# Side-chain swaps in an antibody Fv against an ABM domain-containing protein

The target was an ABM domain-containing protein from Planctomycetota, and the sequence used may represent a single domain of it. Its site combined a helical surface with an adjoining β-strand, presenting hydrophobic side chains, charged groups and exposed backbone.

Target sequence: MSVLSVFHIEVHPEQEKAFVADVLATFPIAQKQKGLKGAKAYVPVGEKYKYLLITEWESEKDIKNWMENPDHKKVIAKAGKYVKDHCIKRYSPK

Starting Fv: VH: EVQLVESGGGVVQPGRSLRLSCAASGFTFSSFAMHWVRQAPGRGLEWVAVIYTDPSDKHYVDSVKGRFTISRDNSKNTLYLQMNSLRAEDTAVYFCASPNKENRIAFDYWGQGTLVTVSS VL: DIQMTQSPSSLSASVGDRVTITCRASQSVYYFLNWYQQKPGKAPNLLIFAAFGLQSGVPSRFSGSGSGTEFTLTISSLQPEDFAAYYCLQIMRKTGTFGQGTRLEIK

Here is the predicted structure of the unmutated complex.
């Protein structure tokens, strides 16, 4: 069953450029991940320093495999520098 | 060489007020979020509040909302916790804690704590 | 409204034992889970950040794993100085929650 992962991030203003660079570097790696159906990034209209990252996966197992991916973890190790706040939810089709 | 030193603890009666201070040195205080964490005697840690570099960006644990106010004075490198309408369950050691620029999602630096006792 | 359930609440072990402590979140916190050690009368010390990152100066016998809702702290071979309380912490939506703690005692 497909799963949508919705990730809201607020970043420190002085770290935004580094965050965007890391997200851009991560997209090609994610595109090669088994079970990824799509990935998109959005910003709130009229707000700064907040991001919405949406990924769709063939299964929750595929998300788990992505979270264990060493190249993904390298990016997560940097998250301590730029993340001010976060929220993540997963959704299934009805 | 980062140091955080809490002060202002003491014994107070229920319903009274107390103001805690945390003096910071060895880092650029104004560039980091600051937290208060408390620990009742013989109990676990409880996160209490955060204030971000924008001082209006403040958040609290539900049990202290409306009673406690976190604030900061960047010119004095000092974090504050104003505690009003104190209750017996507020009895705890209060720690201030700080991340650093390399790891802002965790508290690397802690003070030694100051004891607040709320009893008659 | 994230609840952190830590287990076990206490355990007894001997020097040299391998120990695991588990933290479960009521909803996903991604990787944003930290582990702290606290000795009696002292402030906590950071051990692990972002579920698996080893803090500078922390011995390599400490390791963290997990993501999402379930996380594990492992001590591969207990030393006398490791008998302490251990706490997980998450901060999501700018509010934090500690687990209840695990007291690790000498057997």
């Amino acid at each position: 069953m497909s799963v949508l992962s919705v990730f809201h991030i607020e970043v420190h203003p002085e770290q935004e450029k580094a965050f965007v660079a890391d997200v851009l570097a991560t997209f090609p790696i994610a595109q090669k991940q088994k079970g990824l159906k799509g990935a998109k990034a959005y910003v709130p209209v009229g707000e700064k320093y907040k991001y919405l990252l949406i990924t769709e996966w063939e299964s929750e197992k595929d998300i788990k495999n992505w979270m264990e991916n060493p190249d993904h973890k390298k990016v997560i190790a940097k998250a301590g520098k730029y993340v001010k706040d976060h929220c993540i939810k997963r959704y299934s089709p009805k | 060489e980062v140091q955080l030193v809490e002060s202002g603890g003491g014994v107070v009666q229920p319903g009274r007020s107390l103001r805690l201070s945390c003096a910071a040195s060895g880092f650029t205080f104004s560039s980091f979020a600051m937290h208060w964490v408390r620990q009742a005697p013989g109990r676990g840690l409880e996160w209490v509040a955060v204030i971000y570099t924008d001082p209006s960006d403040k958040h609290y644990v539900d049990s202290v909302k409306g009673r406690f106010t976190i604030s900061r004075d960047n010119s004095k490198n000092t974090l504050y916790l104003q505690m009003n309408s104190l209750r017996a369950e507020d009895t705890a050691v209060y720690f201030c804690a700080s991340p650093n620029k390399e790891n802002r999602i965790a508290f690397d630096y802690w003070g030694q704590g100051t004891l607040v006792t709320v009893s008659s | 409204d994230i609840q952190m359930t830590q287990s076990p609440s206490s355990l007894s072990a001997s020097v040299g034992d391998r120990v695991t402590i588990t933290c479960r979140a009521s909803q996903s916190v991604y990787y944003f889970l930290n582990w702290y050690q606290q000795k009696p009368g002292k402030a906590p010390n950071l051990l692990i950040f972002a579920a698996f990152g080893l803090q500078s100066g922390v011995p390599s016998r400490f390791s963290g794993s997990g993501s999402g809702t379930e996380f594990t702290l492992t001590i591969s071979s207990l030393q006398p100085e490791d008998f302490a309380a251990y706490y997980c912490l998450q901060i999501m939506r700018k509010t934090g929650t500690f687990g209840q703690g695990t007291r690790l005692e000498i057997k």

Binder residues carry the prefix H: (heavy chain) or L: (light chain), and target residues carry none. Numbering is sequential along each chain, not by an antibody scheme. Nothing was measured: all structures were predicted, and each effect was judged by a computed interface score.

The helical part of the site ran from Met67 to Lys81 and led through Val83 into the strand from Lys84 to Arg90. Phe7, Glu10, His12 and Glu14 lay nearby. The starting design served as the first lead.

## 1. H:R104Y/L:M92R

H:Arg104 in CDR-H3 lay against His12, formed a salt bridge with Glu14 and made a backbone hydrogen bond to Gly80. L:Met92 in CDR-L3 rested on His86 and Cys87. The mutant showed a large predicted loss and could not be placed reliably. Removing the charge facing Glu14, adding one at a packing position, or both may have been responsible.

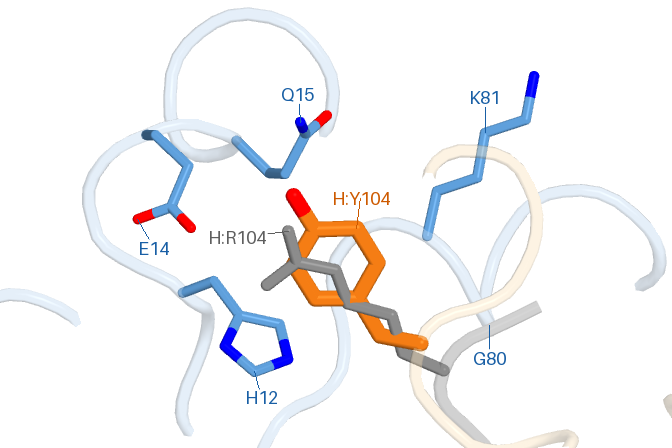
H:R104Y near His12, Glu14 and Gly80, with the old side chain gray, the new one orange and target residues blue. Only one of the repeated predictions is pictured each time, with dashes for its possible hydrogen bonds; the text counts only contacts that most of the models share.

## 2. H:I105L

H:Ile105 in CDR-H3 contacted Gly80 and Val83, where the helix gives way to a loop. This mutant was superior by the score and became the current lead. Leucine retained only the Val83 contact, while L:Phe32 lost its own contact with that residue. Branching farther from the backbone may have eased the fit, but the contacts did not explain the gain.

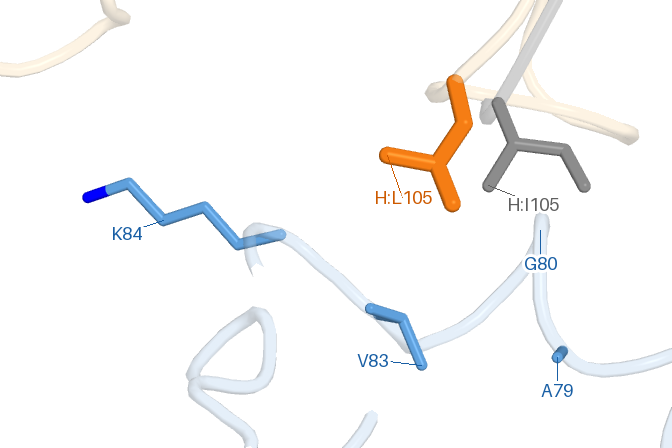
H:I105L beside Ala79, Gly80 and Val83.

## 3. L:Y30F/L:R93L

L:Tyr30 in CDR-L1 sat among Phe7, Met67, Ile76 and Ile88 and hydrogen-bonded to His72. L:Arg93 in CDR-L3 touched Cys87 and formed backbone-mediated hydrogen bonds with Asp85 and His86. A large predicted loss followed, leaving no dependable model of the complex. Phenylalanine lacks the hydroxyl that could bond to His72, and leucine may have unsettled the loop along the strand; their effects could not be separated.

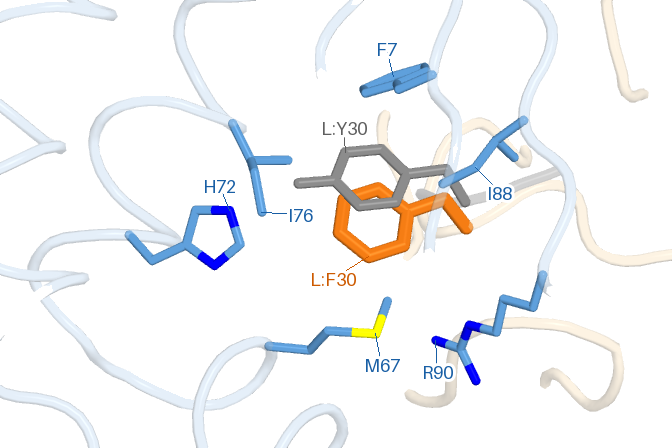
L:Y30F near Phe7, His72 and Ile88, with the mutant laid onto the earlier design's pose.

## 4. H:D57G

H:Asp57 in CDR-H2 formed a salt bridge with Lys84, while also lying close to the like-charged Glu10. The mutant was far inferior by the score, and its binding mode was uncertain. The salt bridge probably outweighed any repulsion from Glu10, although glycine may also have loosened the loop.

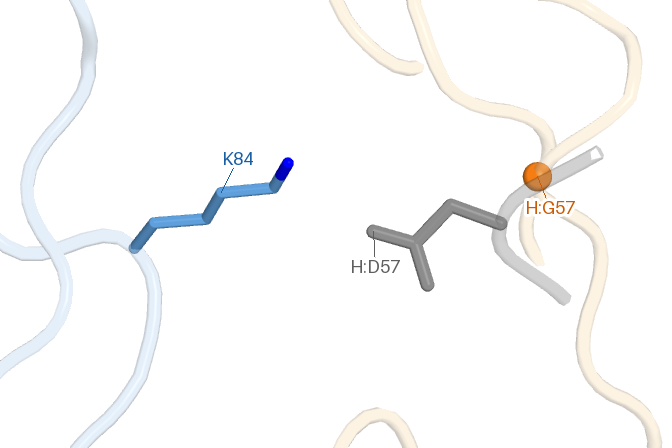
H:D57G opposite Lys84.

## 5. L:V29I/L:Y31F

In CDR-L1, L:Val29 grazed His86 and Ile88. L:Tyr31 leaned on Met67 and Ile76 and hydrogen-bonded to the Met67 backbone. The pair gave a predicted gain, and both swaps entered the current lead.

L:Ile29 remained peripheral, whereas L:Phe31 lost the hydrogen bond and added contact with Lys73. H:Leu105 now reached Gly80, and L:Tyr30 packed against His72. Closer seating on the helical surface was a plausible cause, though neither swap could be credited alone.

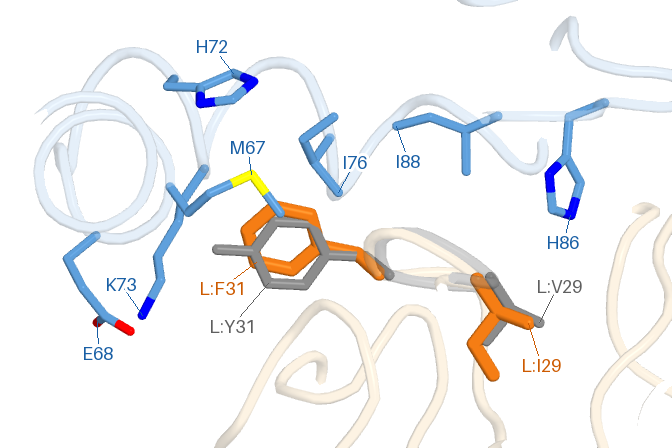
L:V29I/L:Y31F with Met67, Lys73, Ile76, His86 and Ile88.

## 6. H:L105M/L:M92G

In the current lead, H:Leu105 covered Ala79, Gly80 and Val83, and L:Met92 lay over His86 and Cys87. The result was a predicted loss. H:Met105 kept only Val83, and L:Gly92 merely brushed Asp85 and His86. L:Phe32 regained Val83, but H:Arg104 lost a hydrogen bond to His12, and CDR-L1 lost packing against His72 and Lys73. Thinner hydrophobic coverage at either swapped position could account for the decline.

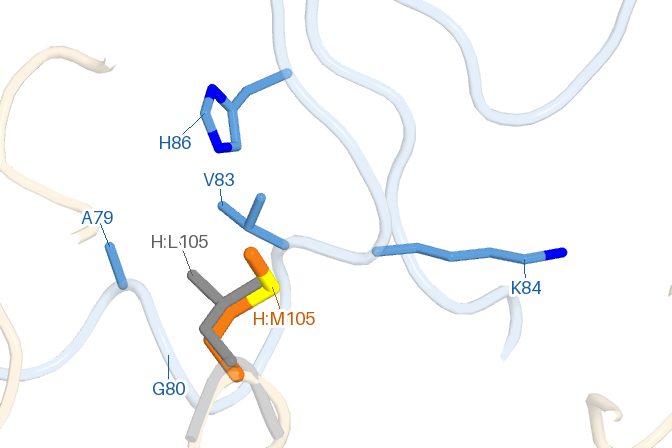
H:L105M near Ala79, Gly80 and Val83.

## 7. L:K94N

L:Lys94 in CDR-L3 formed a salt bridge with Glu10 and engaged Asp85 through packing and a backbone-mediated hydrogen bond, despite the nearby positive charge of Lys84. By the score, the mutant was inferior to the current lead. Asparagine kept the Asp85 contacts and added another hydrogen bond, but the salt bridge vanished, as did the bond between H:Arg104 and His12. A neutral polar group apparently could not replace the charge facing Glu10.

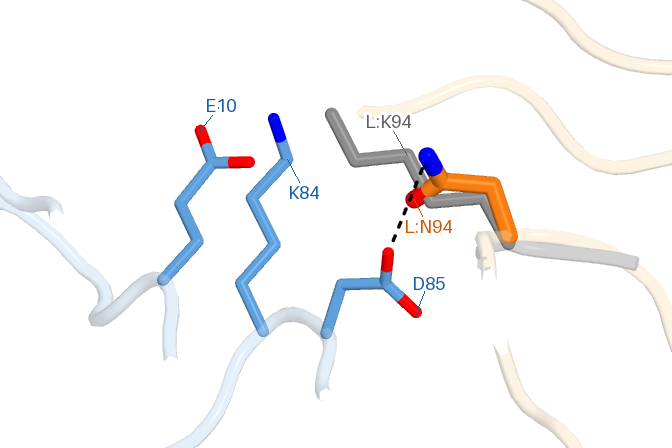
L:K94N beside Glu10, Lys84 and Asp85.

## 8. L:Y30F/L:F31Y

This mutant moved a hydroxyl one position along CDR-L1. L:Tyr30 had both packed against and hydrogen-bonded to His72, while L:Phe31 had touched Met67, Lys73 and Ile76. The exchange produced a predicted loss.

L:Phe30 held Phe7, Met67, Ile76 and Ile88 but lost His72. L:Tyr31 added hydrogen bonds to Glu68 and the Met67 backbone, and framework residue L:Ser67 left Met67. The new bonds did not rescue the pair, suggesting that the hydroxyl was more useful at L:30.

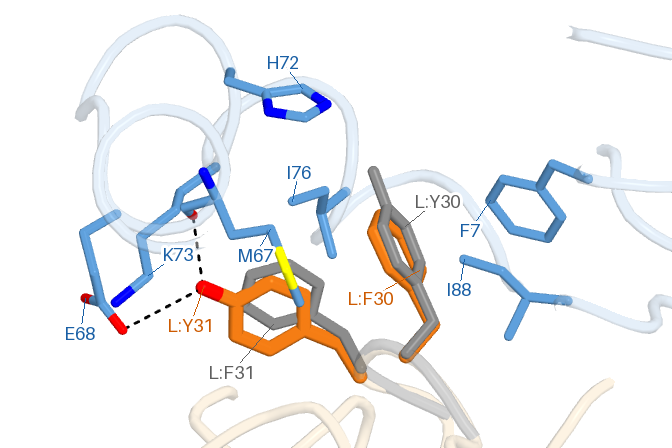
L:Y30F/L:F31Y near Met67, Glu68, His72 and Ile76.

## 9. L:I91V/L:K94P

Both swaps fell in CDR-L3, where L:Ile91 made a backbone-mediated hydrogen bond with His86 and L:Lys94 engaged Glu10 and Asp85. The predicted loss was large, with no trustworthy placement of the Fv. Proline removes the charge and the backbone NH and restricts loop geometry, so it may have disrupted pairing with the strand. A contribution from the smaller valine could not be excluded.

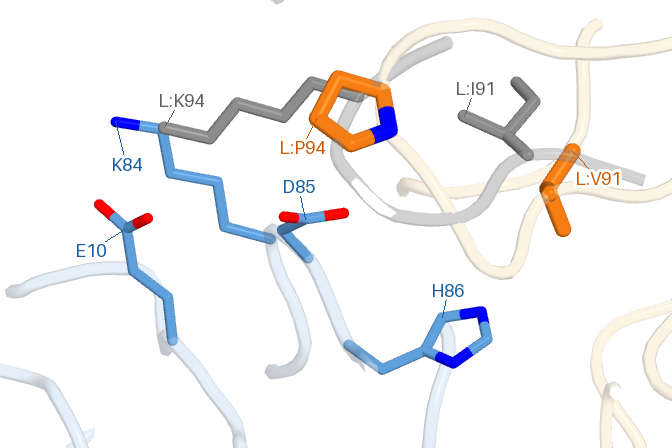
L:I91V/L:K94P near Glu10, Asp85 and His86, superposed on the earlier design's pose.

## 10. L:F49V/L:F52A

Framework residue L:Phe49 skimmed Ala77, and L:Phe52 in CDR-L2 lay against Lys73 and Ile76. The score placed this mutant far below the current lead. Neither smaller side chain kept a consistent target contact. A new salt bridge from H:Glu102 to Lys81 and contact between H:Asn103 and Gly80 did not compensate, suggesting that aromatic coverage of the helix mattered more.

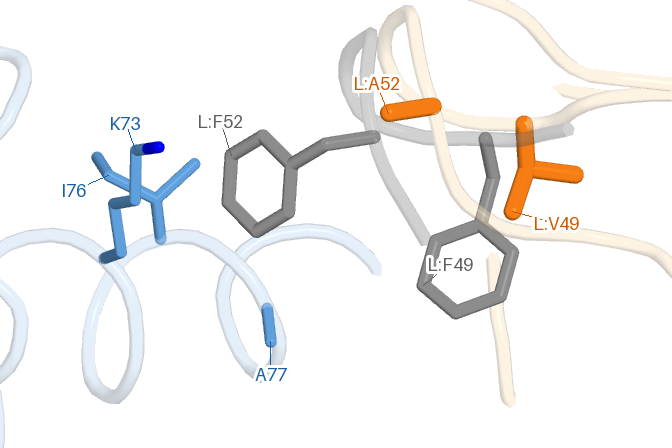
L:F49V/L:F52A facing Lys73, Ile76 and Ala77.

## 11. H:R104P/L:Y30F

H:Arg104 linked His12, Glu14 and Gly80, while L:Tyr30 bonded to His72 from its hydrophobic surroundings. The mutant was markedly inferior by the score, and its orientation was unresolved. Since L:Y30F had been compatible with a defined complex in mutant 8, suspicion fell mainly on the proline, which can neither pair with Glu14 nor donate a backbone hydrogen bond.

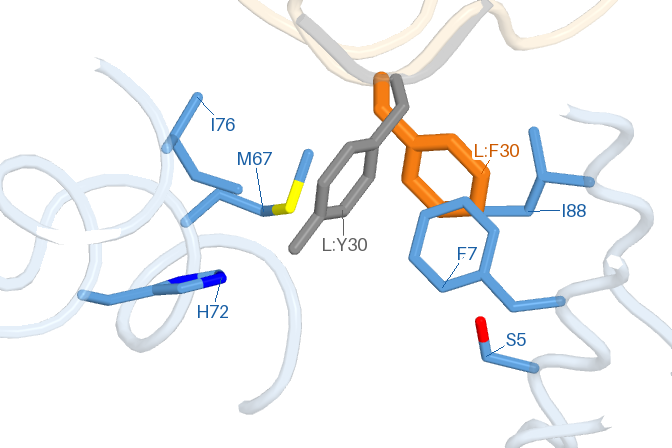
L:Y30F among Phe7, Met67, His72 and Ile76, overlaid on the earlier design's pose.

## 12. H:R104D/L:I91F

H:Arg104 supplied the positive partner for Glu14, and L:Ile91 bonded to His86 through the backbone. These swaps brought a large predicted loss and no credible docked structure. Aspartate would be expected to repel Glu14, while phenylalanine may have crowded CDR-L3. All three replacements of H:Arg104 accompanied large losses, although each came with a second swap.

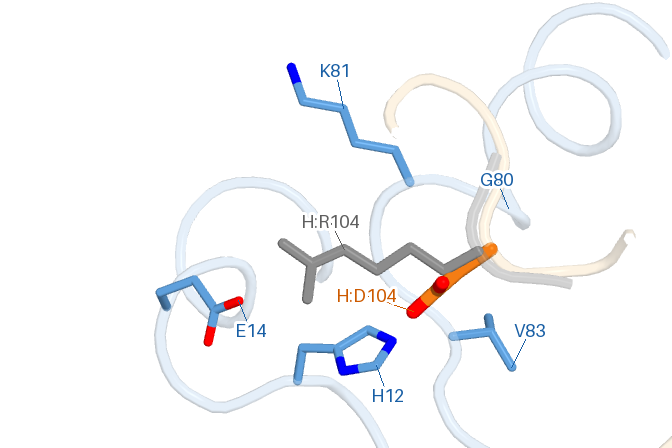
H:R104D near His12, Glu14 and Gly80, placed on the earlier design's pose.

## 13. L:F31G/L:G53V

L:Phe31 contacted Met67, Lys73 and Ile76, whereas L:Gly53 in CDR-L2 had no regular partner. The mutant proved superior by the score and was carried forward as the current lead.

L:Gly31 only skirted Met67 and Ile76, but L:Val53 met Ala77 and L:Ala50 gained contact with Ile76. Removing the ring may have let CDR-L2 settle against the helix, with valine supplying a compact nonpolar surface. The two contributions were not isolated.

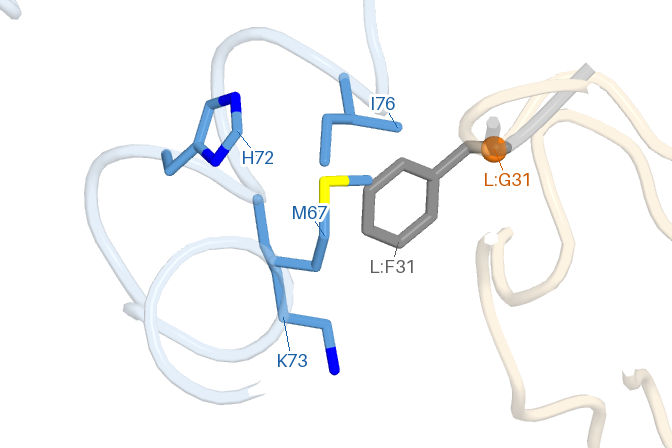
L:F31G beside Met67, Lys73 and Ile76.

## 14. H:N103A/L:F52V

H:Asn103 in CDR-H3 made only glancing contact with Gly80 and Lys81, while L:Phe52 now spanned Lys73, Ile76 and Ala77. A large predicted loss resulted, and the complex was poorly defined. As in mutant 10, shrinking L:Phe52 probably uncovered the helix, though the asparagine may also have helped shape its own loop.

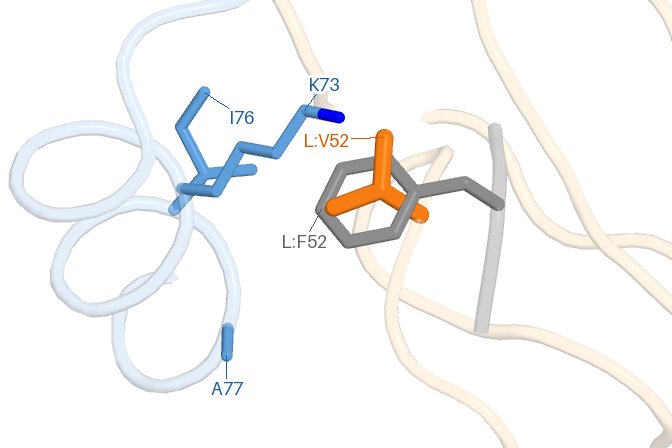
L:F52V opposite Lys73, Ile76 and Ala77.

## 15. L:Y30Q

L:Tyr30 touched Phe7, Met67, His72, Ile76 and Ile88 and retained its hydrogen bond to His72. Glutamine was inferior by the score. It reached Phe7 and Ile88 but none of the helical residues. Together with mutant 8, this suggested that the position needed both a broad ring and a polar tip able to reach His72.

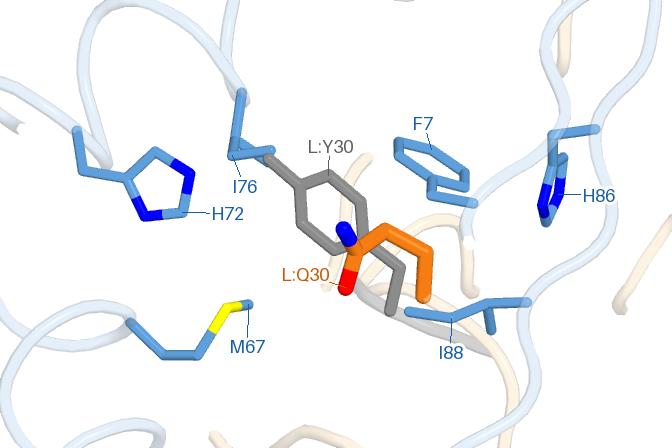
L:Y30Q among Phe7, Met67, His72, Ile76 and Ile88.

## 16. L:G31F/L:R93K

L:Gly31 lay at the fringe of Met67 and Ile76, and L:Arg93 ran along Asp85, His86 and Cys87. Relative to the current lead, the pair gave a predicted loss. L:Lys93 preserved the strand contacts, and L:Phe31 recovered Met67, Lys73 and Ile76, but L:Ala50 lost Ile76. This was consistent with the ring holding CDR-L2 away from the helix, although a cost from the lysine remained possible.

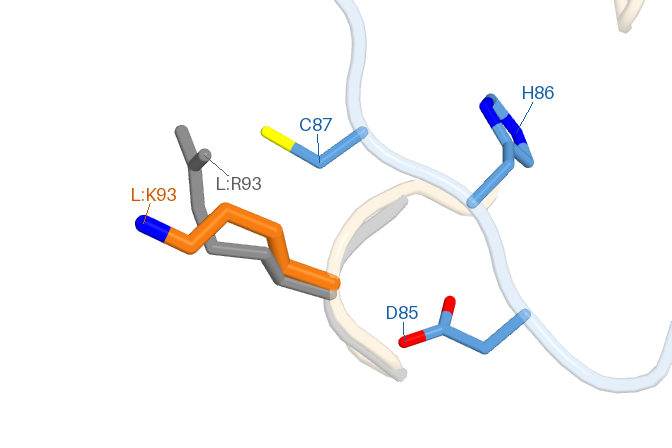
L:R93K alongside Asp85, His86 and Cys87.

## 17. H:K101E/H:N103Y

In CDR-H3, H:Lys101 lightly touched Lys81, and H:Asn103 bordered Gly80 and Lys81. The mutant was far inferior by the score. H:Glu101 remained marginal and formed no salt bridge with Lys81. H:Tyr103 lay against His12, while H:Arg104 lost its backbone hydrogen bond to Gly80. The swaps may therefore have displaced the loop from the helix end.

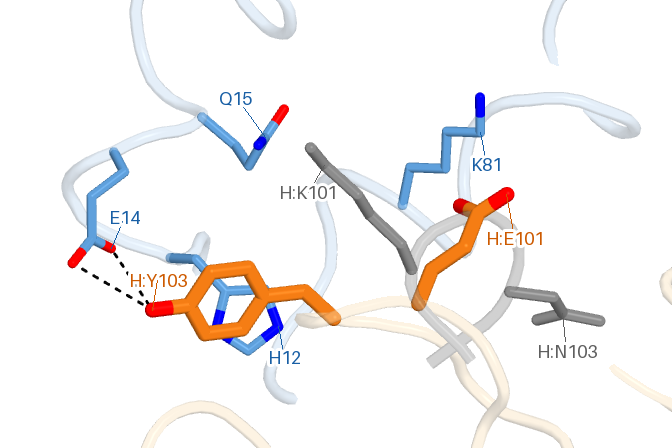
H:K101E/H:N103Y near His12, Glu14 and Lys81, with the earlier binder laid onto the new pose.

## Final design and preferences of the target

Mutant 13 was the best design overall. It differed from the start by H:I105L/L:V29I/L:Y31G/L:G53V, was far superior to it by the score, and had a confidently predicted interface.

Final Fv: VH: EVQLVESGGGVVQPGRSLRLSCAASGFTFSSFAMHWVRQAPGRGLEWVAVIYTDPSDKHYVDSVKGRFTISRDNSKNTLYLQMNSLRAEDTAVYFCASPNKENRLAFDYWGQGTLVTVSS VL: DIQMTQSPSSLSASVGDRVTITCRASQSIYGFLNWYQQKPGKAPNLLIFAAFVLQSGVPSRFSGSGSGTEFTLTISSLQPEDFAAYYCLQIMRKTGTFGQGTRLEIK

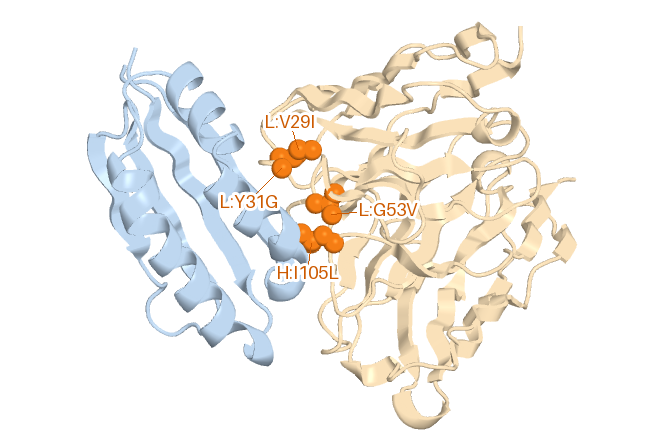
The whole final complex, with the target pale blue, the binder pale orange and side chains that differ from the start as orange spheres.

On the helical surface, the predictions favored tyrosine at L:30, filling the space among Phe7, Met67, Ile76 and Ile88 while bonding to His72. They also favored an aromatic ring at L:52 over Lys73, Ile76 and Ala77, glycine at L:31 combined with valine at L:53, and leucine at H:105 against Val83.

Along the strand, the preferred designs kept the backbone-mediated bonds from CDR-L3 to Asp85 and His86, with L:Met92 covering His86 and Cys87. Complementary charges completed the modelled interface: H:Asp57 for Lys84, L:Lys94 for Glu10 and, on less direct evidence, H:Arg104 for Glu14.

The predictions argued against removing those charges or shrinking the rings at L:30 and L:52. Paired swaps also cautioned against proline at H:104 or L:94 and added bulk at H:103. New polar contacts elsewhere did not make up for the loss of these established interactions.